# Side-chain substitutions at an antibody–cupin interface

The target, a bacterial cupin, presents a site where aromatic rings lie among acidic and basic side chains. A binder must cover the nonpolar surface without stripping water from charged groups that it cannot pair. The binder considered here is an antibody Fv.

Target sequence: MKKQNLKHEFYTAEKCFITELSNTSDDPEVSIARARVEPGVTTRRHLLKGTTERYYIVSGKGRVEIGELPPQEVTDGDIVFIPPMCRQRITNTGTDDLIFLAICSPRFVPDAYEDIEDQ

Starting design: VH: EVQLVQSGAEVKKPGSSVKVSCKASGGTFSDYVISWVRQAPGQGLEWMGGIFPDDGLANYAQKFQGRVTITADESTSTAYMELSSLRSEDTAVYYCARGPLGSAGSIESWGQGTLVTVSS VL: NFMLTQPHSVSESPGKTVTISCTRSSGSIRMNFIYWYQQRPGSAPTTVIYRTKKRPSGVPDRFSGSIDSSSNSASLTISGLKTEDEADYYCQSELYYYHGMVFGGGTKLTVL

Computed backbone of the complex, before any changes:
């Protein structure tokens, strides 16, 4: 059992707020983080090496940019599937916070992350 | 004004323990992360660990895992760092430091430092 | 884990500009915010840059922070150097969000 503690939410250089819900070496096959993006904000473009990421949209409205695909709108209940090495970013297009789960398999490790906004 | 006031200097023998206190004033104690950073003479800053006072969750640098215990008492707005099995290389100034929740990797305020000298 | 590498010392004349580098050994420098601390002899450190390029209240605008993805480094730039800027300077980043802090080795700035 892992209890959520949103008081420990952390602002990242990617321009989103993260609360790690589950990410330990005892469970190497998956990690879950809660992400919160403020209205009008676009996260920095990045990719993950060796890890598949899914966004599960908990609430809000956004536009996601994945690989070479046209931008797509997302809202509550939508799932965005992002393979390893695939470019990604998301914009909050609504007036409320955009909240989603970032679900990674294998679990997220910092060495997997590559910021590519300048490329 | 935010102030972190630490306990006074200590002289310890090898093999003993030391417990340094850090009393915070200003703001709500549980809205901050308290970190402990030490500096050996002539050396740089070294993170030892930190604590979230709201739920007592503490994290430690691997180098100190098993020798350091960090605690917090919300009722007195005081954090503590205890380092056991002291060696001469633990001689250092020990700082407590405070950063807001949401920016746990940042430091807004530093205590004045506590010199711990370990000698036989 | 990663390391942050700083030059051991830098020096420059009053009124000139100095840049202190902070190079990350693995993973992107953009992954985490960079913080800069000033420490005068006998004193506790004080924050001069937070979140990579922001200045706390009371820190002069001649202090600035930047990052360069191609060299995987952050920089503290101090323009219009004053003798009171002579101090040790440390960069710092966070580890795995809330799992700790990584400090650079420190840079002694001498103002000649």
């Amino acid at each position: 059992m892992k209890k959520q503690n949103l008081k420990h939410e952390f602002y990242t250089a990617e321009k989103c707020f993260i609360t790690e819900l589950s990410n330990t070496s005892d469970d190497p096959e998956v990690s879950i983080a809660r992400a919160r993006v403020e209205p009008g904000v676009t996260t920095r473009r990045h990719l993950l090496k060796g890890t598949t990421e899914r966004y599960y949209i908990v609430s809000g409205k956004g536009r996601v940019e994945i690989g070479e695909l046209p931008p797509q709108e997302v809202t509550d209940g939508d799932i965005v599937f992002i393979p390893p090495m695939c470019r990604q970013r998301i914009t909050n297009t609504g007036t409320d916070d955009l909240i989603f789960l970032a679900i990674c398999s294998p679990r997220f490790v910092p060495d997997a992350y590559e910021d590519i906004e300048d490329q | 004004e935010v102030q972190l006031v630490q306990s006074g200097a200590e002289v310890k023998k090898p093999g003993s323990s030391v417990k340094v206190s850090c009393k915070a004033s200003g703001g709500t104690f549980s809205d901050y992360v308290i970190s402990w950073v030490r500096q050996a003479p002539g050396q740089g800053l070294e993170w030892m660990g930190g604590i979230f006072p709201d739920d007592g969750l503490a994290n430690y640098a691997q180098k100190f895992q098993g020798r350091v215990t960090i605690t917090a008492d919300e009722s007195t707005s005081t954090a503590y760092m205890e380092l056991s099995s002291l060696r001469s290389e633990d001689t250092a100034v020990y700082y407590c430091a405070r950063g807001p929740l949401g920016s746990a990797g940042s430091i807004e305020s530093w205590g004045q430092g506590t010199l711990v000298t370990v000698s036989s | 884990n990663f390391m942050l590498t700083q030059p051991h010392s830098v020096s420059e004349s009053p009124g000139k500009t100095v840049t202190i580098s902070c190079t990350r050994s693995s993973g992107s420098i953009r992954m985490n915010f960079i913080y800069w601390y000033q420490q005068r002899p006998g004193s506790a450190p004080t924050t001069v840059i937070y979140r990579t390029k922001k200045r706390p209240s009371g820190v002069p605008d001649r202090f600035s922070g930047s990052i360069d993805s191609s060299s995987n480094s952050a920089s503290l730039t101090i323009s219009g150097l004053k003798t009171e800027d002579e101090a040790d300077y440390y960069c710092q980043s966070e580890l795995y969000y809330y799992h700790g802090m990584v400090f650079g080795g420190g840079t002694k700035l001498t103002v000649l």

All structures and outcomes below are computed predictions, and real binding may differ. Residues are numbered sequentially along each chain, not by an antibody scheme. Binder residues are labelled heavy-chain or light-chain, and each trial is compared with the parent sequence, the best design up to that point.

## Light-chain Arg51Tyr and Tyr97Val

The light chain receives tyrosine in place of Arg51, which rests against target Tyr11, and valine in place of Tyr97, which contacts target Phe10 and Glu20. The pair is predicted to be neutral and is not kept. The new tyrosine still meets target Tyr11, while the valine only grazes target Pro110, suggesting that the ring at light-chain 97 is dispensable.

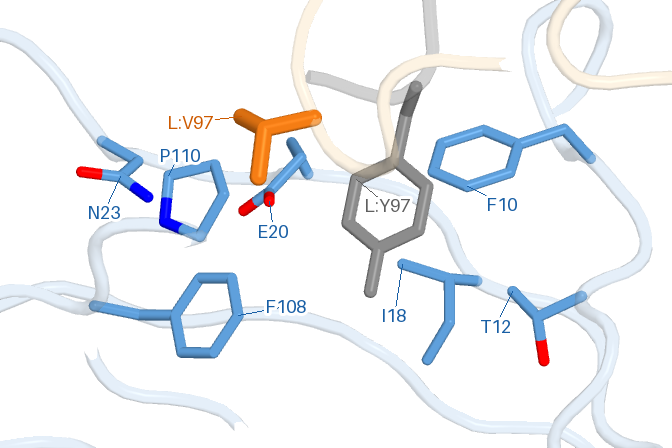
Valine (orange) in place of light-chain Tyr97 (gray), with target residues including Phe10, Glu20 and Pro110 (blue). Throughout, dashed lines are the polar contacts of just the one model drawn; the description keeps to bonds found in a majority of the models.

## Heavy-chain Phe52Tyr and light-chain Ser28Ala

Tyrosine stands in place of heavy-chain Phe52, which lies against target His8, and alanine in place of light-chain Ser28, which brushes target Asp115. Predicted binding is about the same, and the parent sequence stays. Both contacts persist, as might be expected when only a hydroxyl group is added or removed.

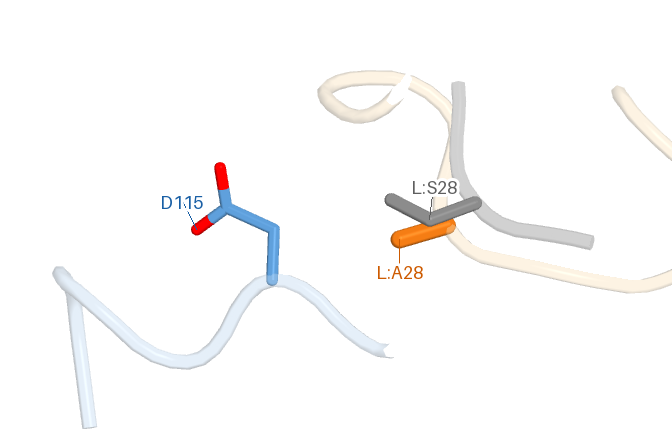
Alanine in place of light-chain Ser28, with target Asp115.

## Heavy-chain Asp54Gln and light-chain Glu94Tyr

This trial puts glutamine in place of heavy-chain Asp54, hydrogen-bonded to target His8, and tyrosine in place of light-chain Glu94, which has no consistent contact. The variant scores far below the parent sequence. It cannot be placed reliably on the target, so no contacts explain the loss.

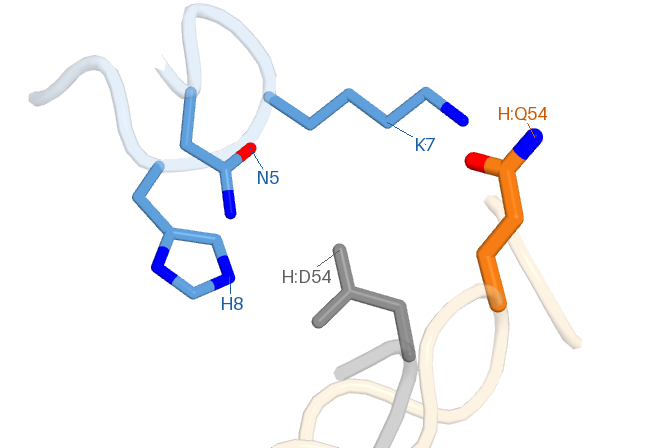
Glutamine in place of heavy-chain Asp54, with target Asn5, Lys7 and His8.

## Heavy-chain Ser103Gly and light-chain Phe33Met

Glycine goes in place of heavy-chain Ser103, which lacks a regular partner, and methionine in place of light-chain Phe33, which covers target Tyr11, Thr12 and Ala13. Predicted binding is much weaker, and the binding geometry becomes uncertain. Either losing the flat ring or loosening the heavy-chain loop could be responsible.

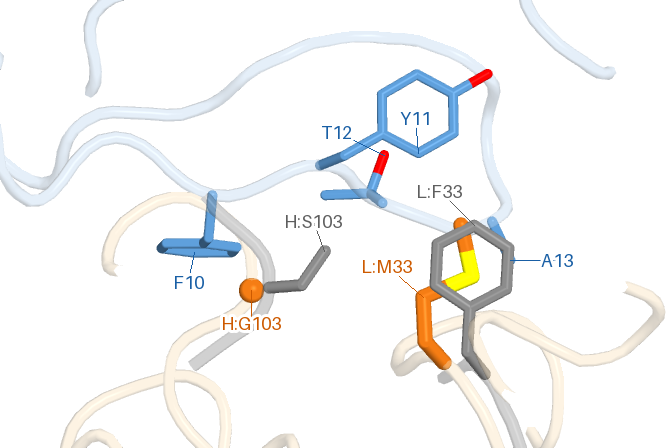
Light-chain Phe33Met and heavy-chain Ser103Gly, with target Phe10 to Ala13.

## Light-chain Ser28Met and Glu94Arg

The light chain takes methionine in place of Ser28, at the fringe of target Asp115, and arginine in place of the unengaged Glu94. Together they are predicted to be deleterious. Methionine reaches target Glu114 and arginine meets target Phe10, added contacts that do not account for the decline.

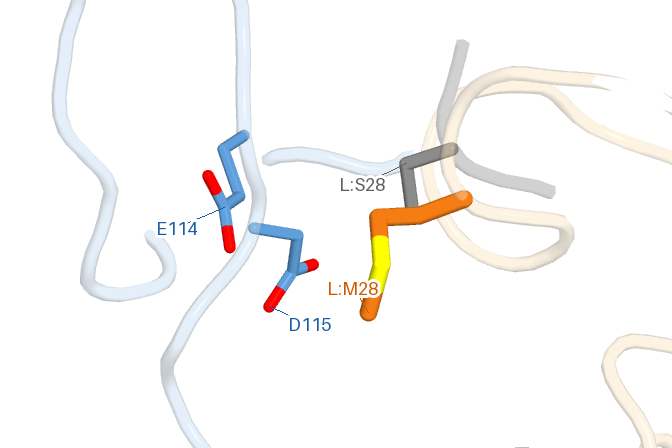
Methionine in place of light-chain Ser28, with target Glu114 and Asp115.

## Light-chain Met31Ile and Glu94Leu

Isoleucine is tried in place of light-chain Met31, which sits against target Phe108, Pro110 and Tyr113, with leucine in place of the unengaged light-chain Glu94. The variant scores about level with the parent sequence, which is retained. Isoleucine preserves the methionine's contacts, and leucine reaches target Phe10 without evident net benefit.

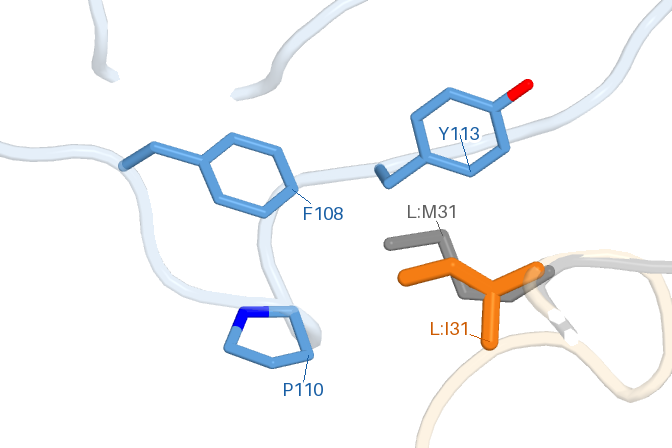
Isoleucine in place of light-chain Met31, with target Phe108, Pro110 and Tyr113.

## Heavy-chain Gly102Gln and light-chain Phe33Glu

Glutamine appears in place of heavy-chain Gly102, whose backbone hydrogen-bonds to that of target Glu9 and Tyr11, and glutamate in place of light-chain Phe33, the ring over target Tyr11 to Ala13. Predicted binding is far weaker. No dependable complex emerges, though putting a charge where a ring was packed is plausibly costly.

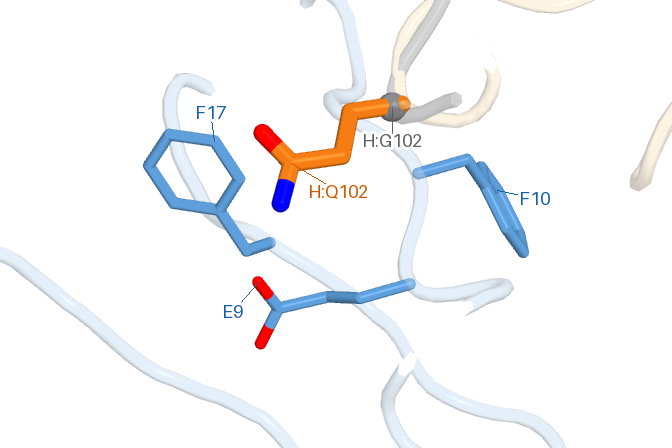
Glutamine in place of heavy-chain Gly102, with target Glu9, Phe10 and Phe17.

## Heavy-chain Gly102Tyr and light-chain Arg51Val

Here tyrosine is in place of heavy-chain Gly102 and valine in place of light-chain Arg51, both partners of target Tyr11. The combination is predicted to be strongly deleterious and leaves the binder's placement unresolved. The tyrosine may crowd the paired backbones, or the valine may be too short to reach the target.

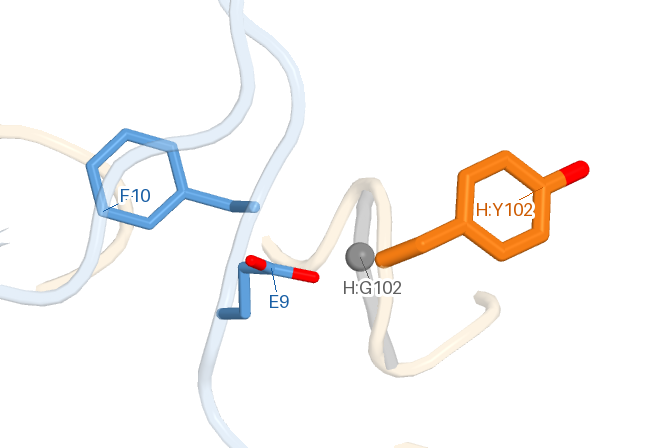
Tyrosine in place of heavy-chain Gly102, with target Glu9 and Phe10.

## Light-chain Arg30Gly and Met31Ser

The light chain receives glycine in place of Arg30 and serine in place of Met31. The arginine touches target Asp115 and forms a salt bridge with Asp118, while lying near target Arg44; the methionine contacts target Phe108, Pro110 and Tyr113. Predicted binding is much stronger, and this becomes the parent sequence.

Light-chain Ser31 keeps contact with target Tyr113, and both it and light-chain Ser28 hydrogen-bond to the backbone of target Asp115. Light-chain Ser69 meets target Asp118, although heavy-chain Asp55 loses its bond to target Asn5. The smaller residues probably relieve repulsion from target Arg44 and let the loop settle closer, but their contributions cannot be separated.

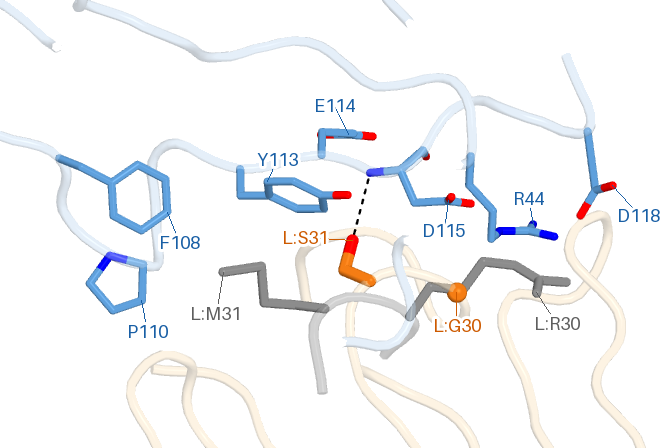
Light-chain Arg30Gly and Met31Ser, with target residues including Arg44, Tyr113, Asp115 and Asp118.

## Light-chain Asn32Val and Tyr98Val

Valines go in place of light-chain Asn32 and Tyr98, which only skim target Ala13 and His8, respectively. The variant scores far below the parent sequence. Both valines remain marginal, but light-chain Ser31 loses its bond to target Asp115 and light-chain Tyr96 leaves target Pro110. The original residues may therefore help position their neighbours.

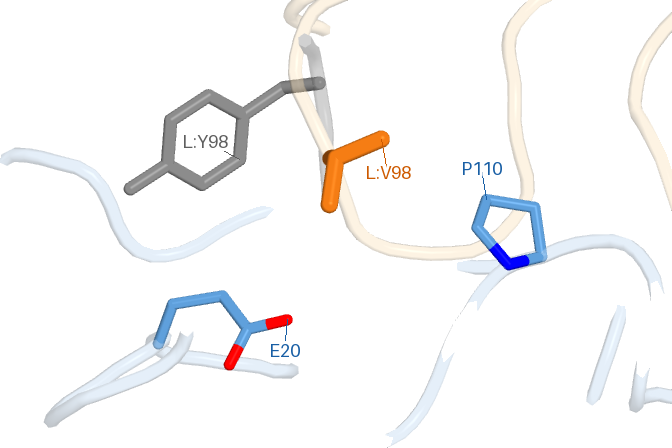
Light-chain Tyr98Val, with the old binder superposed on the new pose, and target Glu20 and Pro110.

## Heavy-chain Gly102Val and Ala104Pro

The heavy chain takes valine in place of Gly102, backbone-paired with target Tyr11, and proline in place of Ala104, now without a consistent contact. The substitutions are predicted to be beneficial, and both are carried forward. Valine keeps the backbone bond and contacts target Phe10, Tyr11 and Phe17, while proline rests on Phe10. Both residues restrict backbone motion, so they may stiffen the loop as well as add nonpolar surface.

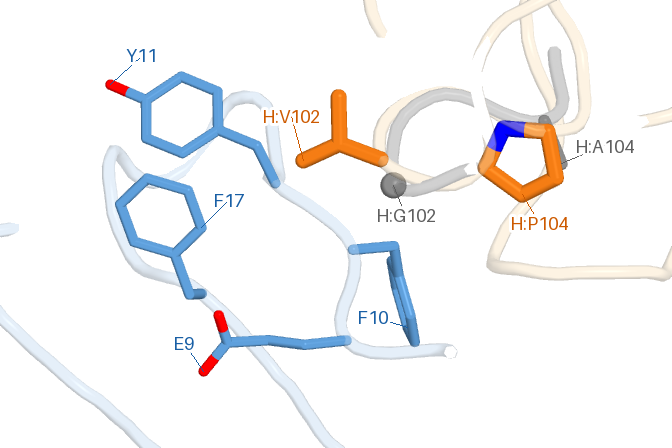
Heavy-chain Gly102Val and Ala104Pro, with target Glu9, Phe10, Tyr11 and Phe17.

## Heavy-chain Asp54Phe and light-chain Tyr97Gly

Phenylalanine stands in place of heavy-chain Asp54 and glycine in place of light-chain Tyr97. Both old residues hydrogen-bond to target His8, and the tyrosine also touches target Phe10. The variant scores above the parent sequence and replaces it.

The phenylalanine lies against target Lys7 and His8, and the glycine scarcely meets the target. Heavy-chain Asp55 now hydrogen-bonds to target His8, which heavy-chain Leu57 also contacts. Enclosing this histidine may outweigh the lost contacts, including the salt bridge between heavy-chain Asp31 and target Lys7.

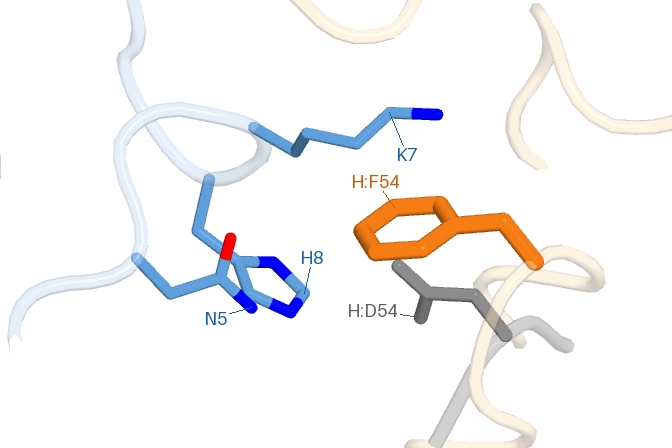
Phenylalanine in place of heavy-chain Asp54, with target Asn5, Lys7 and His8.

## Light-chain Ser31Ile and Gly97Arg

In the light chain, isoleucine goes in place of Ser31, which engages target Tyr113 and Asp115, and arginine in place of Gly97, which grazes target Phe10. Predicted binding is much weaker. Isoleucine contacts target Pro110 and Tyr113 but has no hydroxyl for Asp115. Arginine makes only glancing contacts, and light-chain Tyr96 loses its hydrogen bond to target Glu20. Both missing bonds probably contribute.

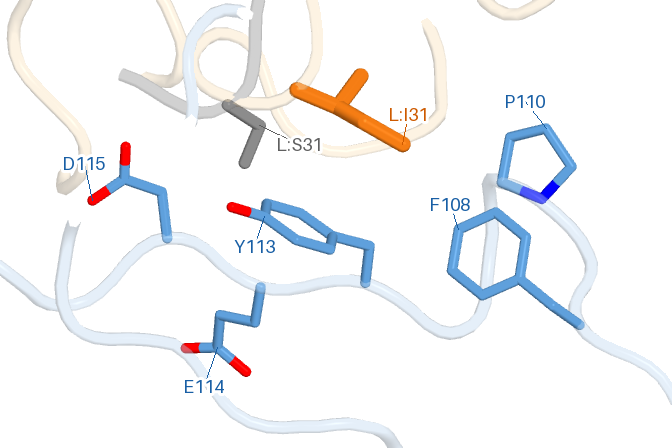
Isoleucine in place of light-chain Ser31, with target residues including Pro110, Tyr113 and Asp115.

## Heavy-chain Val102Lys and light-chain Ser31Arg

This trial puts lysine in place of heavy-chain Val102 and arginine in place of light-chain Ser31, which bond to the target backbone at Tyr11 and Asp115, respectively. The pair is predicted to be strongly deleterious. Lysine keeps its backbone bond and forms a salt bridge with target Glu9, while arginine forms one with target Asp111. These gains may be outweighed by the lysine's approach to target Arg36 and the lost Asp115 bond.

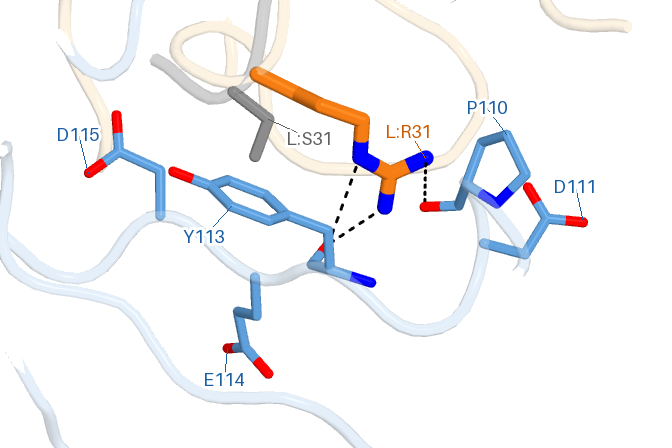
Arginine in place of light-chain Ser31, with target residues including Asp111, Tyr113 and Asp115.

## Heavy-chain Phe54Gln and light-chain Gly97Tyr

Glutamine is tried in place of heavy-chain Phe54, which covers target Lys7 and His8, and tyrosine in place of light-chain Gly97, at the edge of target Phe10. The result scores below the parent sequence. Glutamine hydrogen-bonds to target His8, and tyrosine contacts His8 and Phe10. Heavy-chain Leu57 and Pro104 lose their contacts with those same residues, suggesting that better packing has been displaced.

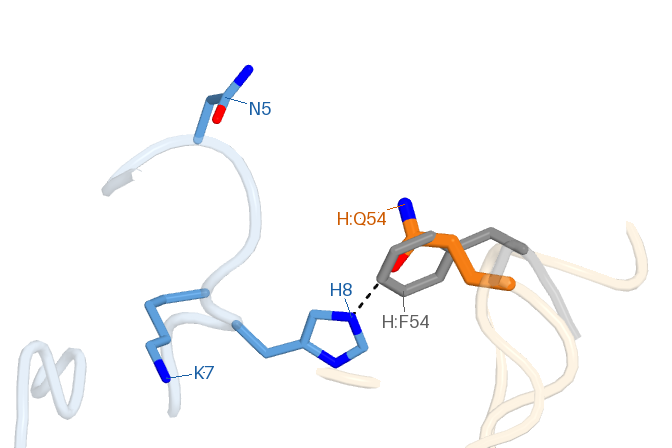
Glutamine in place of heavy-chain Phe54, with target Asn5, Lys7 and His8.

## Light-chain Asn32Asp and Tyr98Arg

The light chain receives aspartate in place of Asn32, which brushes target Ala13, and arginine in place of Tyr98, now without a regular partner. Predicted binding is far weaker, and no reliable arrangement is found. The new charges may disturb the loops, but there are no contacts to confirm this.

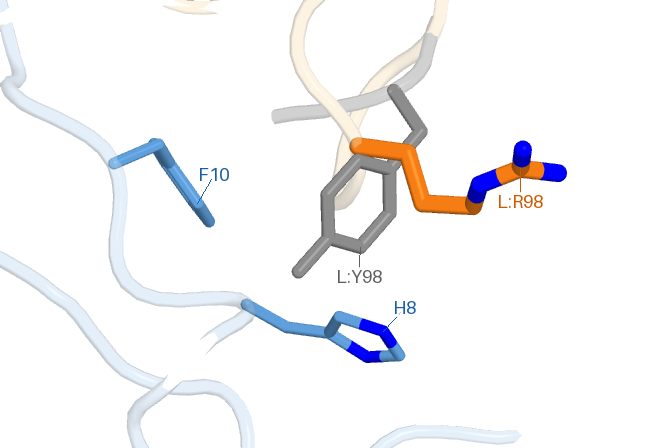
Arginine in place of light-chain Tyr98, with target His8 and Phe10.

## The resulting design and the preferences of the site

The best design comes from the twelfth trial and carries heavy-chain Phe54, Val102 and Pro104 with light-chain Gly30, Ser31 and Gly97. Its interface is modelled with confidence, and its predicted binding is much stronger than that of the start.

Final design: VH: EVQLVQSGAEVKKPGSSVKVSCKASGGTFSDYVISWVRQAPGQGLEWMGGIFPFDGLANYAQKFQGRVTITADESTSTAYMELSSLRSEDTAVYYCARGPLVSPGSIESWGQGTLVTVSS VL: NFMLTQPHSVSESPGKTVTISCTRSSGSIGSNFIYWYQQRPGSAPTTVIYRTKKRPSGVPDRFSGSIDSSSNSASLTISGLKTEDEADYYCQSELYGYHGMVFGGGTKLTVL

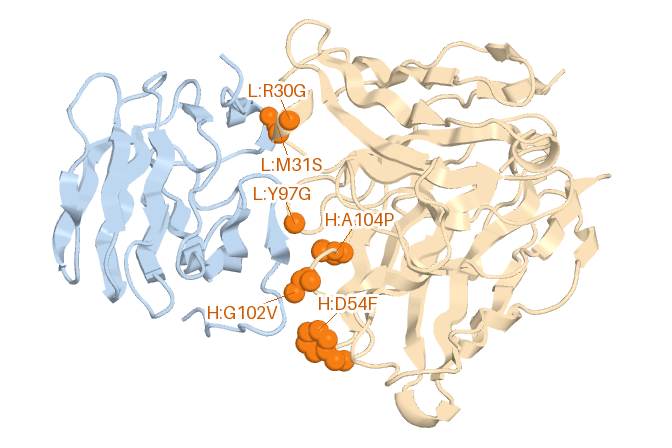
The final complex, with the target pale blue, the binder pale orange and the substituted side chains as orange spheres.

In the heavy chain, the predictions favor surrounding target His8 with aromatic rings at 52 and 54, a hydrogen-bonding aspartate at 55 and leucine at 57. They also favor compact, conformationally restricted residues at 102 and 104, with valine pairing its backbone to target Tyr11 and proline covering target Phe10.

In the light chain, they favor glycine at 30 and 97, and serines at 28 and 31 that bond to the backbone of target Asp115. Light-chain Phe33 and Arg51 cover target Tyr11, while light-chain Tyr96 spans target Phe10, Phe108 and Pro110 and hydrogen-bonds to Glu20.

The predictions disfavor long or bulky side chains at heavy-chain 102, glutamine at heavy-chain 54, enlarging light-chain Ser31, and replacing light-chain Asn32, Phe33 or Tyr98. Because every substitution is tested with a partner, these preferences remain inferences. Overall, close packing and hydrogen bonds to the target backbone are predicted to serve this site better than added salt bridges.